Mutating a minibinder against an ABM domain-containing protein

The binder covered a mixed surface on its target, an ABM domain-containing protein from Pseudomonadota. A helix and neighbouring strands offered hydrophobic side chains and backbone hydrogen bonds, while loops placed charges around them. The 77-residue binder met this surface mainly through its second and third helices. All structures and binding outcomes here were predicted by computer, and none was measured.

Target sequence: MSMMNCMRFRPKEGQTDRMFKALAEYIHEYPYDNCLHHGLIDLGTGEYAFFCVWETVDAFINVMNRDLKTSDLMREYVEPYDDGESFHSFSGPDIDLASYL

Starting binder sequence: SDIDISGESPEVQKIIRRILAFLERNPFSPTFISIAKRFLRKQLERGASAEKIKRHFVDFVHQFVGRSPKKVREELQ

Co-folded model of the target and the binder:
Amino acid sequence: MSMMNCMRFRPKEGQTDRMFKALAEYIHEYPYDNCLHHGLIDLGTGEYAFFCVWETVDAFINVMNRDLKTSDLMREYVEPYDDGESFHSFSGPDIDLASYL
Amino acid sequence: SDIDISGESPEVQKIIRRILAFLERNPFSPTFISIAKRFLRKQLERGASAEKIKRHFVDFVHQFVGRSPKKVREELQ
């Protein structure tokens, strides 16, 4: 049972490259072994989204149980949204659309 | 479906009970509740402290359903 998660954020002025570097260095140092795919999306608005596809729900849970996450390294380079949160995200198990055919 | 906390410290038992109450009183789907309980079981299996359980659960709720960490922390008080 696969699942996906997506986290959007925006860099502080002048901090985009440092923000990207923080994310890249985290993934290099703490690889996602059970991640089928991850990507960074340019949303075209000055925001970006980092998404992951997890082989299993447990693979996601294991990452969420880590003491250090991507957000911890990225937070200083990210401009908080108006609600005070640095990141907005959503996740869930994959719904198999083909089963509805 | 039940999380066994009988062998855990008083601090861990307290935070797990608060988390379960939070899950019960919010309109979360049965799927989310099931995954949240599995998440908590894994933390307990790893011997996480009450503080780590609370911190990681707050992050988990935020990442999964987008709830503000500040609001989740307030509800867990």

Each mutant was made from, and compared with, the working design, meaning the best binder up to that point. Mutations always refer to the binder.

1. A48L enlarged a loop alanine that had no lasting contact with the target. With A48L in place, predicted binding stayed level. The leucine found no steady partner either, so its extra hydrophobic surface probably had nothing to cover. The mutation was not kept.

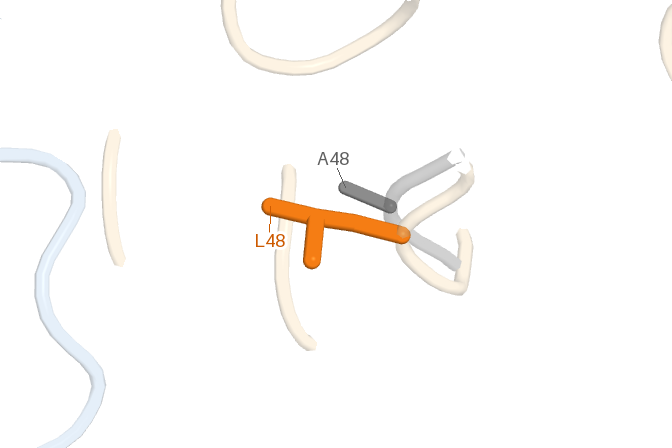
A48L, with the old side chain gray and the new one orange; target residues, blue in close-ups, are too distant to be drawn here. These views use one predicted model apiece and draw its polar contacts as dashes; the text counts only contacts that most of the models share.

2. H56Y replaced a helix 3 histidine that rested against target N65. The mutant was expected to bind about as well as the working design. The tyrosine lay along target N65, R66 and D67 and hydrogen-bonded to D67, but the added contacts apparently brought no net benefit on this polar patch. H56 stayed.

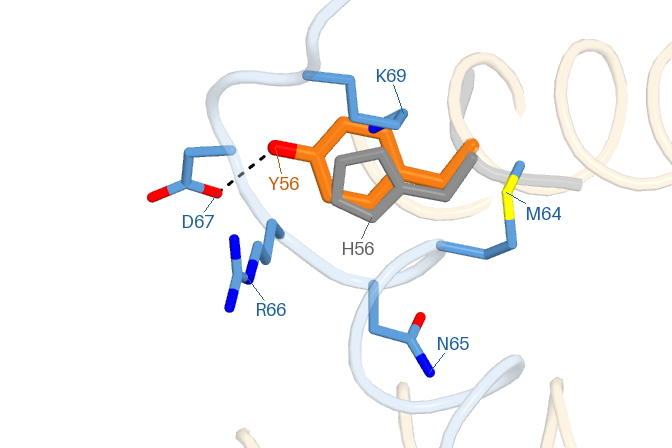
H56Y beside target M64, N65, R66, D67 and K69.

3. H62M removed a helix 3 histidine that hydrogen-bonded to the backbone of target F87. Set against the working design, the mutant was indistinguishable in predicted binding and was dropped. The methionine could not be placed reliably. Since its side chain cannot replace that hydrogen bond, the bond may have contributed little.

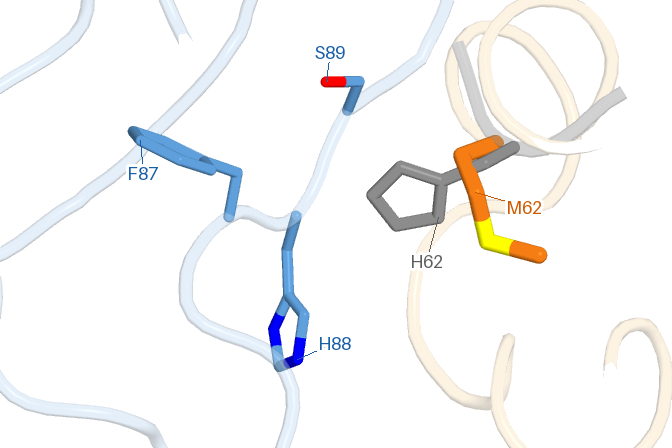
H62M with target F87, H88 and S89.

4. R55N shortened a helix 3 arginine that only grazed target D67. The computed consequence for complex formation was no real difference. The asparagine's position was uncertain, but there had probably been little interaction to lose. R55 was retained.

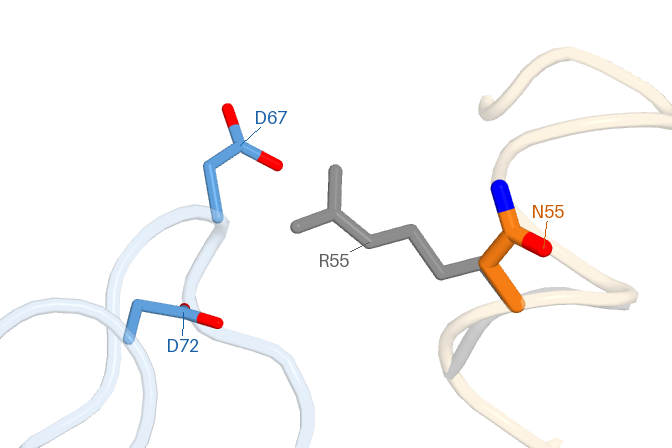
R55N near target D67 and D72.

5. F39L changed a helix 2 phenylalanine that packed against target I61, M64 and N65. The prediction read as a probable gain in affinity. Leucine kept contact with I61 and N65, while binder Q43 now met target N65 and binder R55 hydrogen-bonded to the backbone of target D67, though close to the like-charged target K69. A smaller hydrophobic side chain may have let the helices settle better. F39L was carried forward.

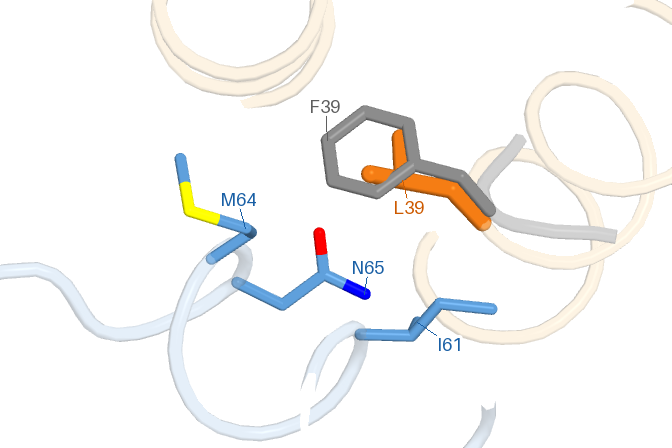
F39L facing target I61, M64 and N65.

6. R38F, R46M and F64A came together. In helix 2, R38 formed a salt bridge with target D58 and leaned on I61, while R46 brushed target N65. In helix 3, F64 covered target M3, S91 and G92 and shared a backbone hydrogen bond with S91. With these mutations in place, predicted binding fell sharply, and they were discarded. None of the new residues had a dependable position. Losing a salt bridge and an aromatic ring could both have been costly, but their effects could not be separated.

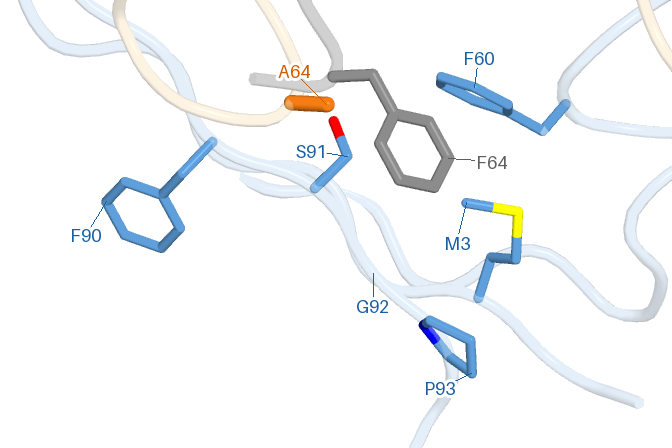
F64A with target M3, F60, F90, S91, G92 and P93.

7. K52N, H56N and F60I altered helix 3. K52 paired with the charge of target D67, H56 touched target N65 and hydrogen-bonded to its backbone and to target K69, and binder F60 met the target's own F60. The mutant was expected to bind less avidly than the working design and was set aside. Its geometry was uncertain, leaving the cause open, although the lost charge and lost ring were both plausible contributors.

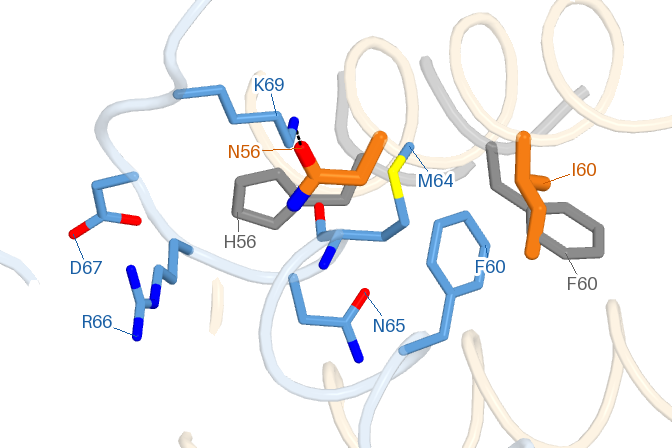
H56N and F60I with target F60, M64, N65, D67 and K69.

8. F64Y added a hydroxyl to the ring lying on target M3, S91 and G92. Compared with the working design, its modelled binding was superior, and F64Y was adopted. Tyrosine preserved that packing and the backbone hydrogen bond to S91. Elsewhere, binder K42 gained a salt bridge with target D58, and binder D59 stopped packing against target K69. The hydroxyl had no evident partner, so the local contacts did not explain the gain.

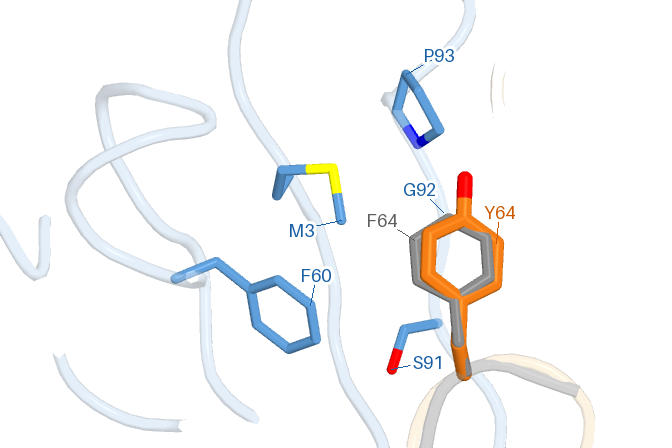
F64Y with target M3, F60, S91, G92 and P93.

9. Q43N shortened a helix 2 glutamine that both touched and hydrogen-bonded to target N65. The predicted effect on complex formation was negligible. Asparagine held the hydrogen bond without the packing, and binder D59 returned to target K69. Either amide length seemed acceptable, and the working design was unchanged.

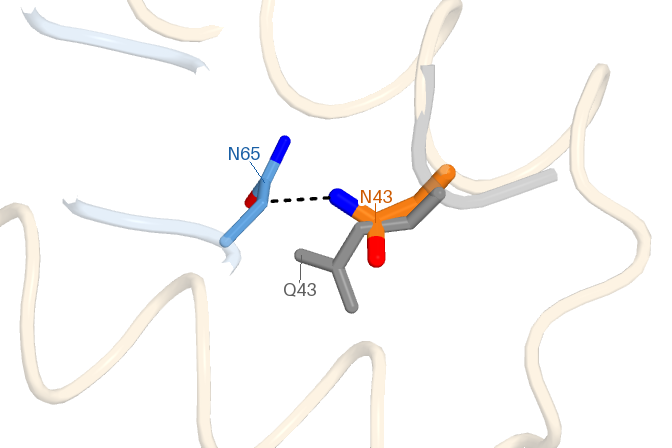
Q43N beside target N65.

10. S68Q lengthened a loop serine that hydrogen-bonded to target E85. The calculation pointed to a probable loss in affinity. Glutamine bonded to target D83 instead and lay against E85, as did binder P69. The short serine bond may have been worth more than one made by a long, flexible side chain, which costs more to hold still. S68 stayed.

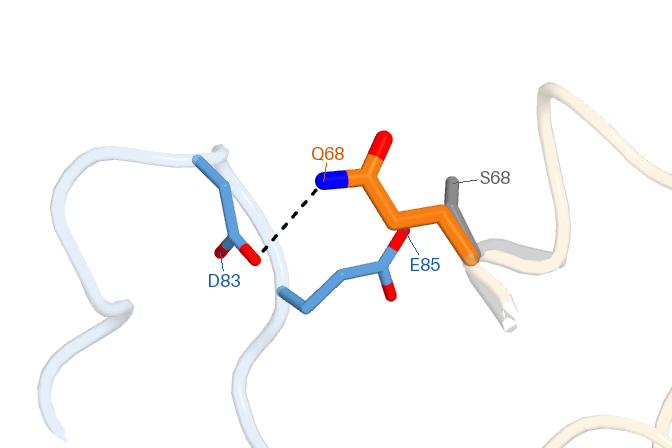
S68Q with target D83 and E85.

11. L39Y, R46M and S68T were combined. L39 sat against target I61 and N65, R46 hydrogen-bonded to the backbone of target N65, and S68 bonded to target E85. With all three in place, modelled binding dropped steeply, and the mutant was rejected. The new side chains could not be located with confidence. Crowding by tyrosine would fit the earlier preference for leucine over phenylalanine, but no single cause was isolated.

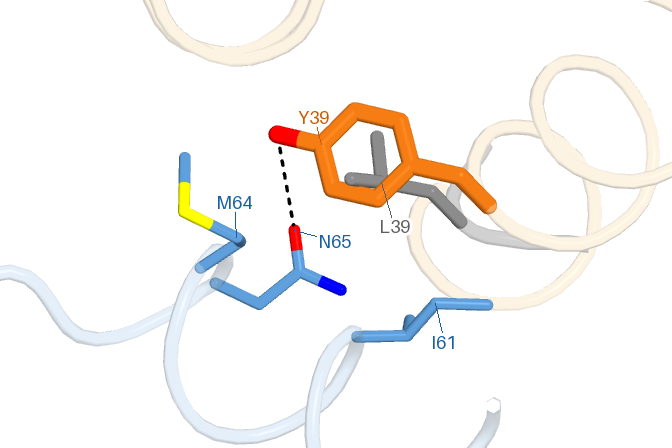
L39Y facing target I61, M64 and N65.

12. R46M was then made alone, removing the arginine that bonded to the backbone of target N65. This mutant was predicted to bind much as the working design did, and it was not kept. Methionine made no lasting target contact, so the bond appeared dispensable. That pointed to L39Y, S68T or a combined effect as the source of the previous loss.

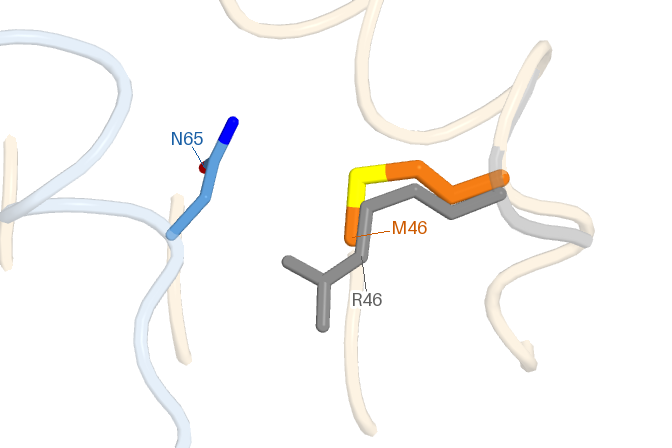
R46M near target N65.

13. K42Q, H56N and H62N introduced neutral amides. K42, in helix 2, lay against target D58 in a salt bridge and hydrogen-bonded to target N62. H56 touched target N65 and bonded to D67 and K69, while H62 bonded to the backbone of target F87. Set against the working design, the mutant had superior predicted binding, and all three mutations were kept. Q42 packed against target I61 and hydrogen-bonded to target N62 and N65. N56 retained the contacts with target N65 and K69, and binder N62 only skimmed target F87 and S89. Binder R38 shifted from target I61 to V57, and binder D59 met target K69 while nearing the like-charged D72. Amides both donate and accept hydrogen bonds, which may have suited this asparagine-bearing surface, but the credit belonged to the set.

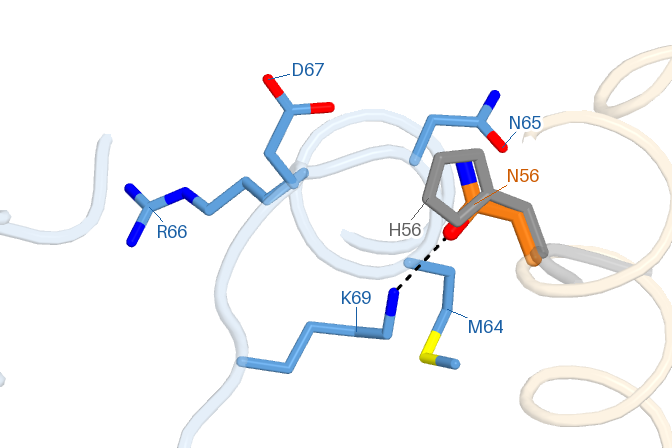
H56N with target M64, N65, R66, D67 and K69.

14. I35W put a large ring in place of a helix 2 isoleucine nestled among target M3, V57 and I61. The computed consequence for complex formation was a large loss. Tryptophan touched target M3, V57 and P93 but left I61. Binder R38 moved from V57 back to I61, binder T31 lost target P93, and binder Q63 lost its backbone hydrogen bond with target F90. The bulk probably pushed other parts of the interface out of alignment. I35 was retained.

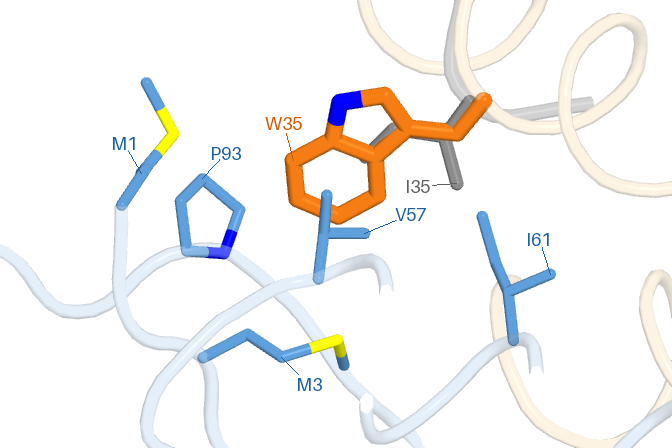
I35W among target M1, M3, V57, I61 and P93.

15. Q43A trimmed the helix 2 glutamine that rested on target N65. The model suggested a probable gain in affinity, and Q43A joined the working design. Alanine hardly reached N65, but binder L39 now packed against target M64 and binder R46 hydrogen-bonded to target N62. A small, helix-favoring residue may have allowed a closer fit, which the more modest shortening to asparagine had not achieved.

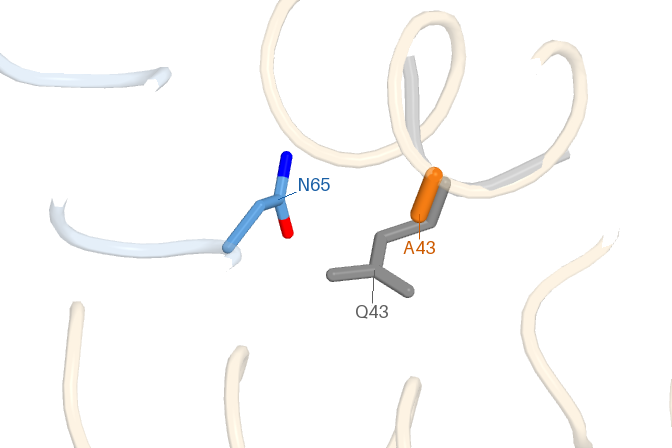
Q43A beside target N65.

16. N62Q, V65W and S68Y enlarged residues in helix 3 and the following loop. Binder N62 grazed target F87 and S89, V65 grazed target S89, and S68 touched and hydrogen-bonded to target E85. With these in place, predicted binding fell far below that of the working design, and none was kept. Q62 made only glancing contacts, and neither new ring found a steady partner. Binder Q63 lost its hydrogen bonds to target S89 and F90, and binder N56 lost its bond to the backbone of target N65. New contacts, from binder Y64 to target P93 and from binder P69 and R73 to target E85, apparently did not compensate. The combined bulk may have disturbed the fit along the target strand.

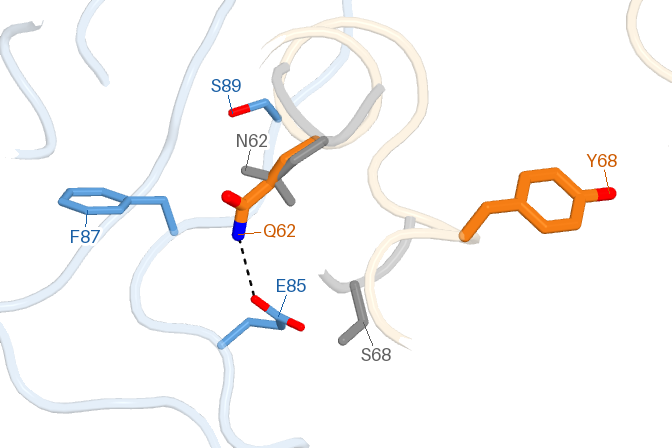
N62Q and S68Y with target E85, F87 and S89.

The best design overall was mutant 15, carrying F39L, K42Q, Q43A, H56N, H62N and F64Y. It was predicted to bind far better than the starting binder, and its interface was modelled with confidence.

Final binder sequence: SDIDISGESPEVQKIIRRILAFLERNPFSPTFISIAKRLLRQALERGASAEKIKRNFVDFVNQYVGRSPKKVREELQ

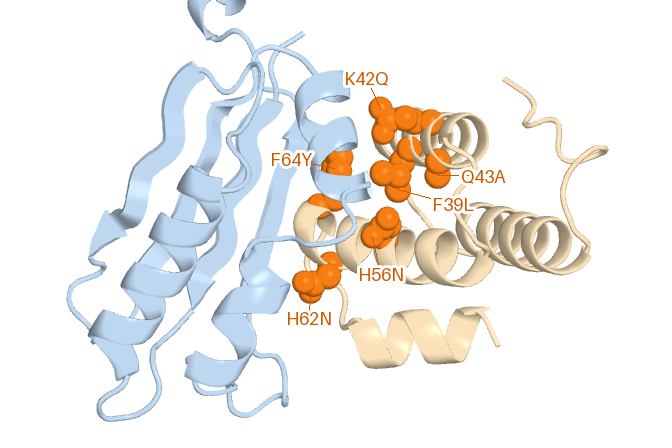
The final complex, with the target pale blue, the binder pale orange and the side chains that differ from the start shown as orange spheres.

Against this target, the predictions favored a hydrophobic centre of closely matched size. Binder I35 and L39 supplied medium aliphatic side chains for target V57, I61 and M64, with a small alanine nearby at 43. Binder position 64 laid an aromatic ring over target M3, S91 and G92, with tyrosine preferred to phenylalanine. Binder F60 covered target F60 and M64, and binder Q63 and G66 hydrogen-bonded along the target strand from S89 to S91, although none of these three was tested alone.

Around that centre, the predictions favored neutral amides at binder positions 42, 56 and 62 as a group, and serine at 68 for target E85. Salt bridges joined binder R38 to target D58, binder K52 and R55 to target D67, and binder D59 to target K69. The single mutations tried at binder positions 46, 48 and 55 mattered little. The changes to avoid, on these predictions, were large rings at 35 or 39, a longer side chain at 68, and combinations that stripped away an aromatic contact together with a salt bridge.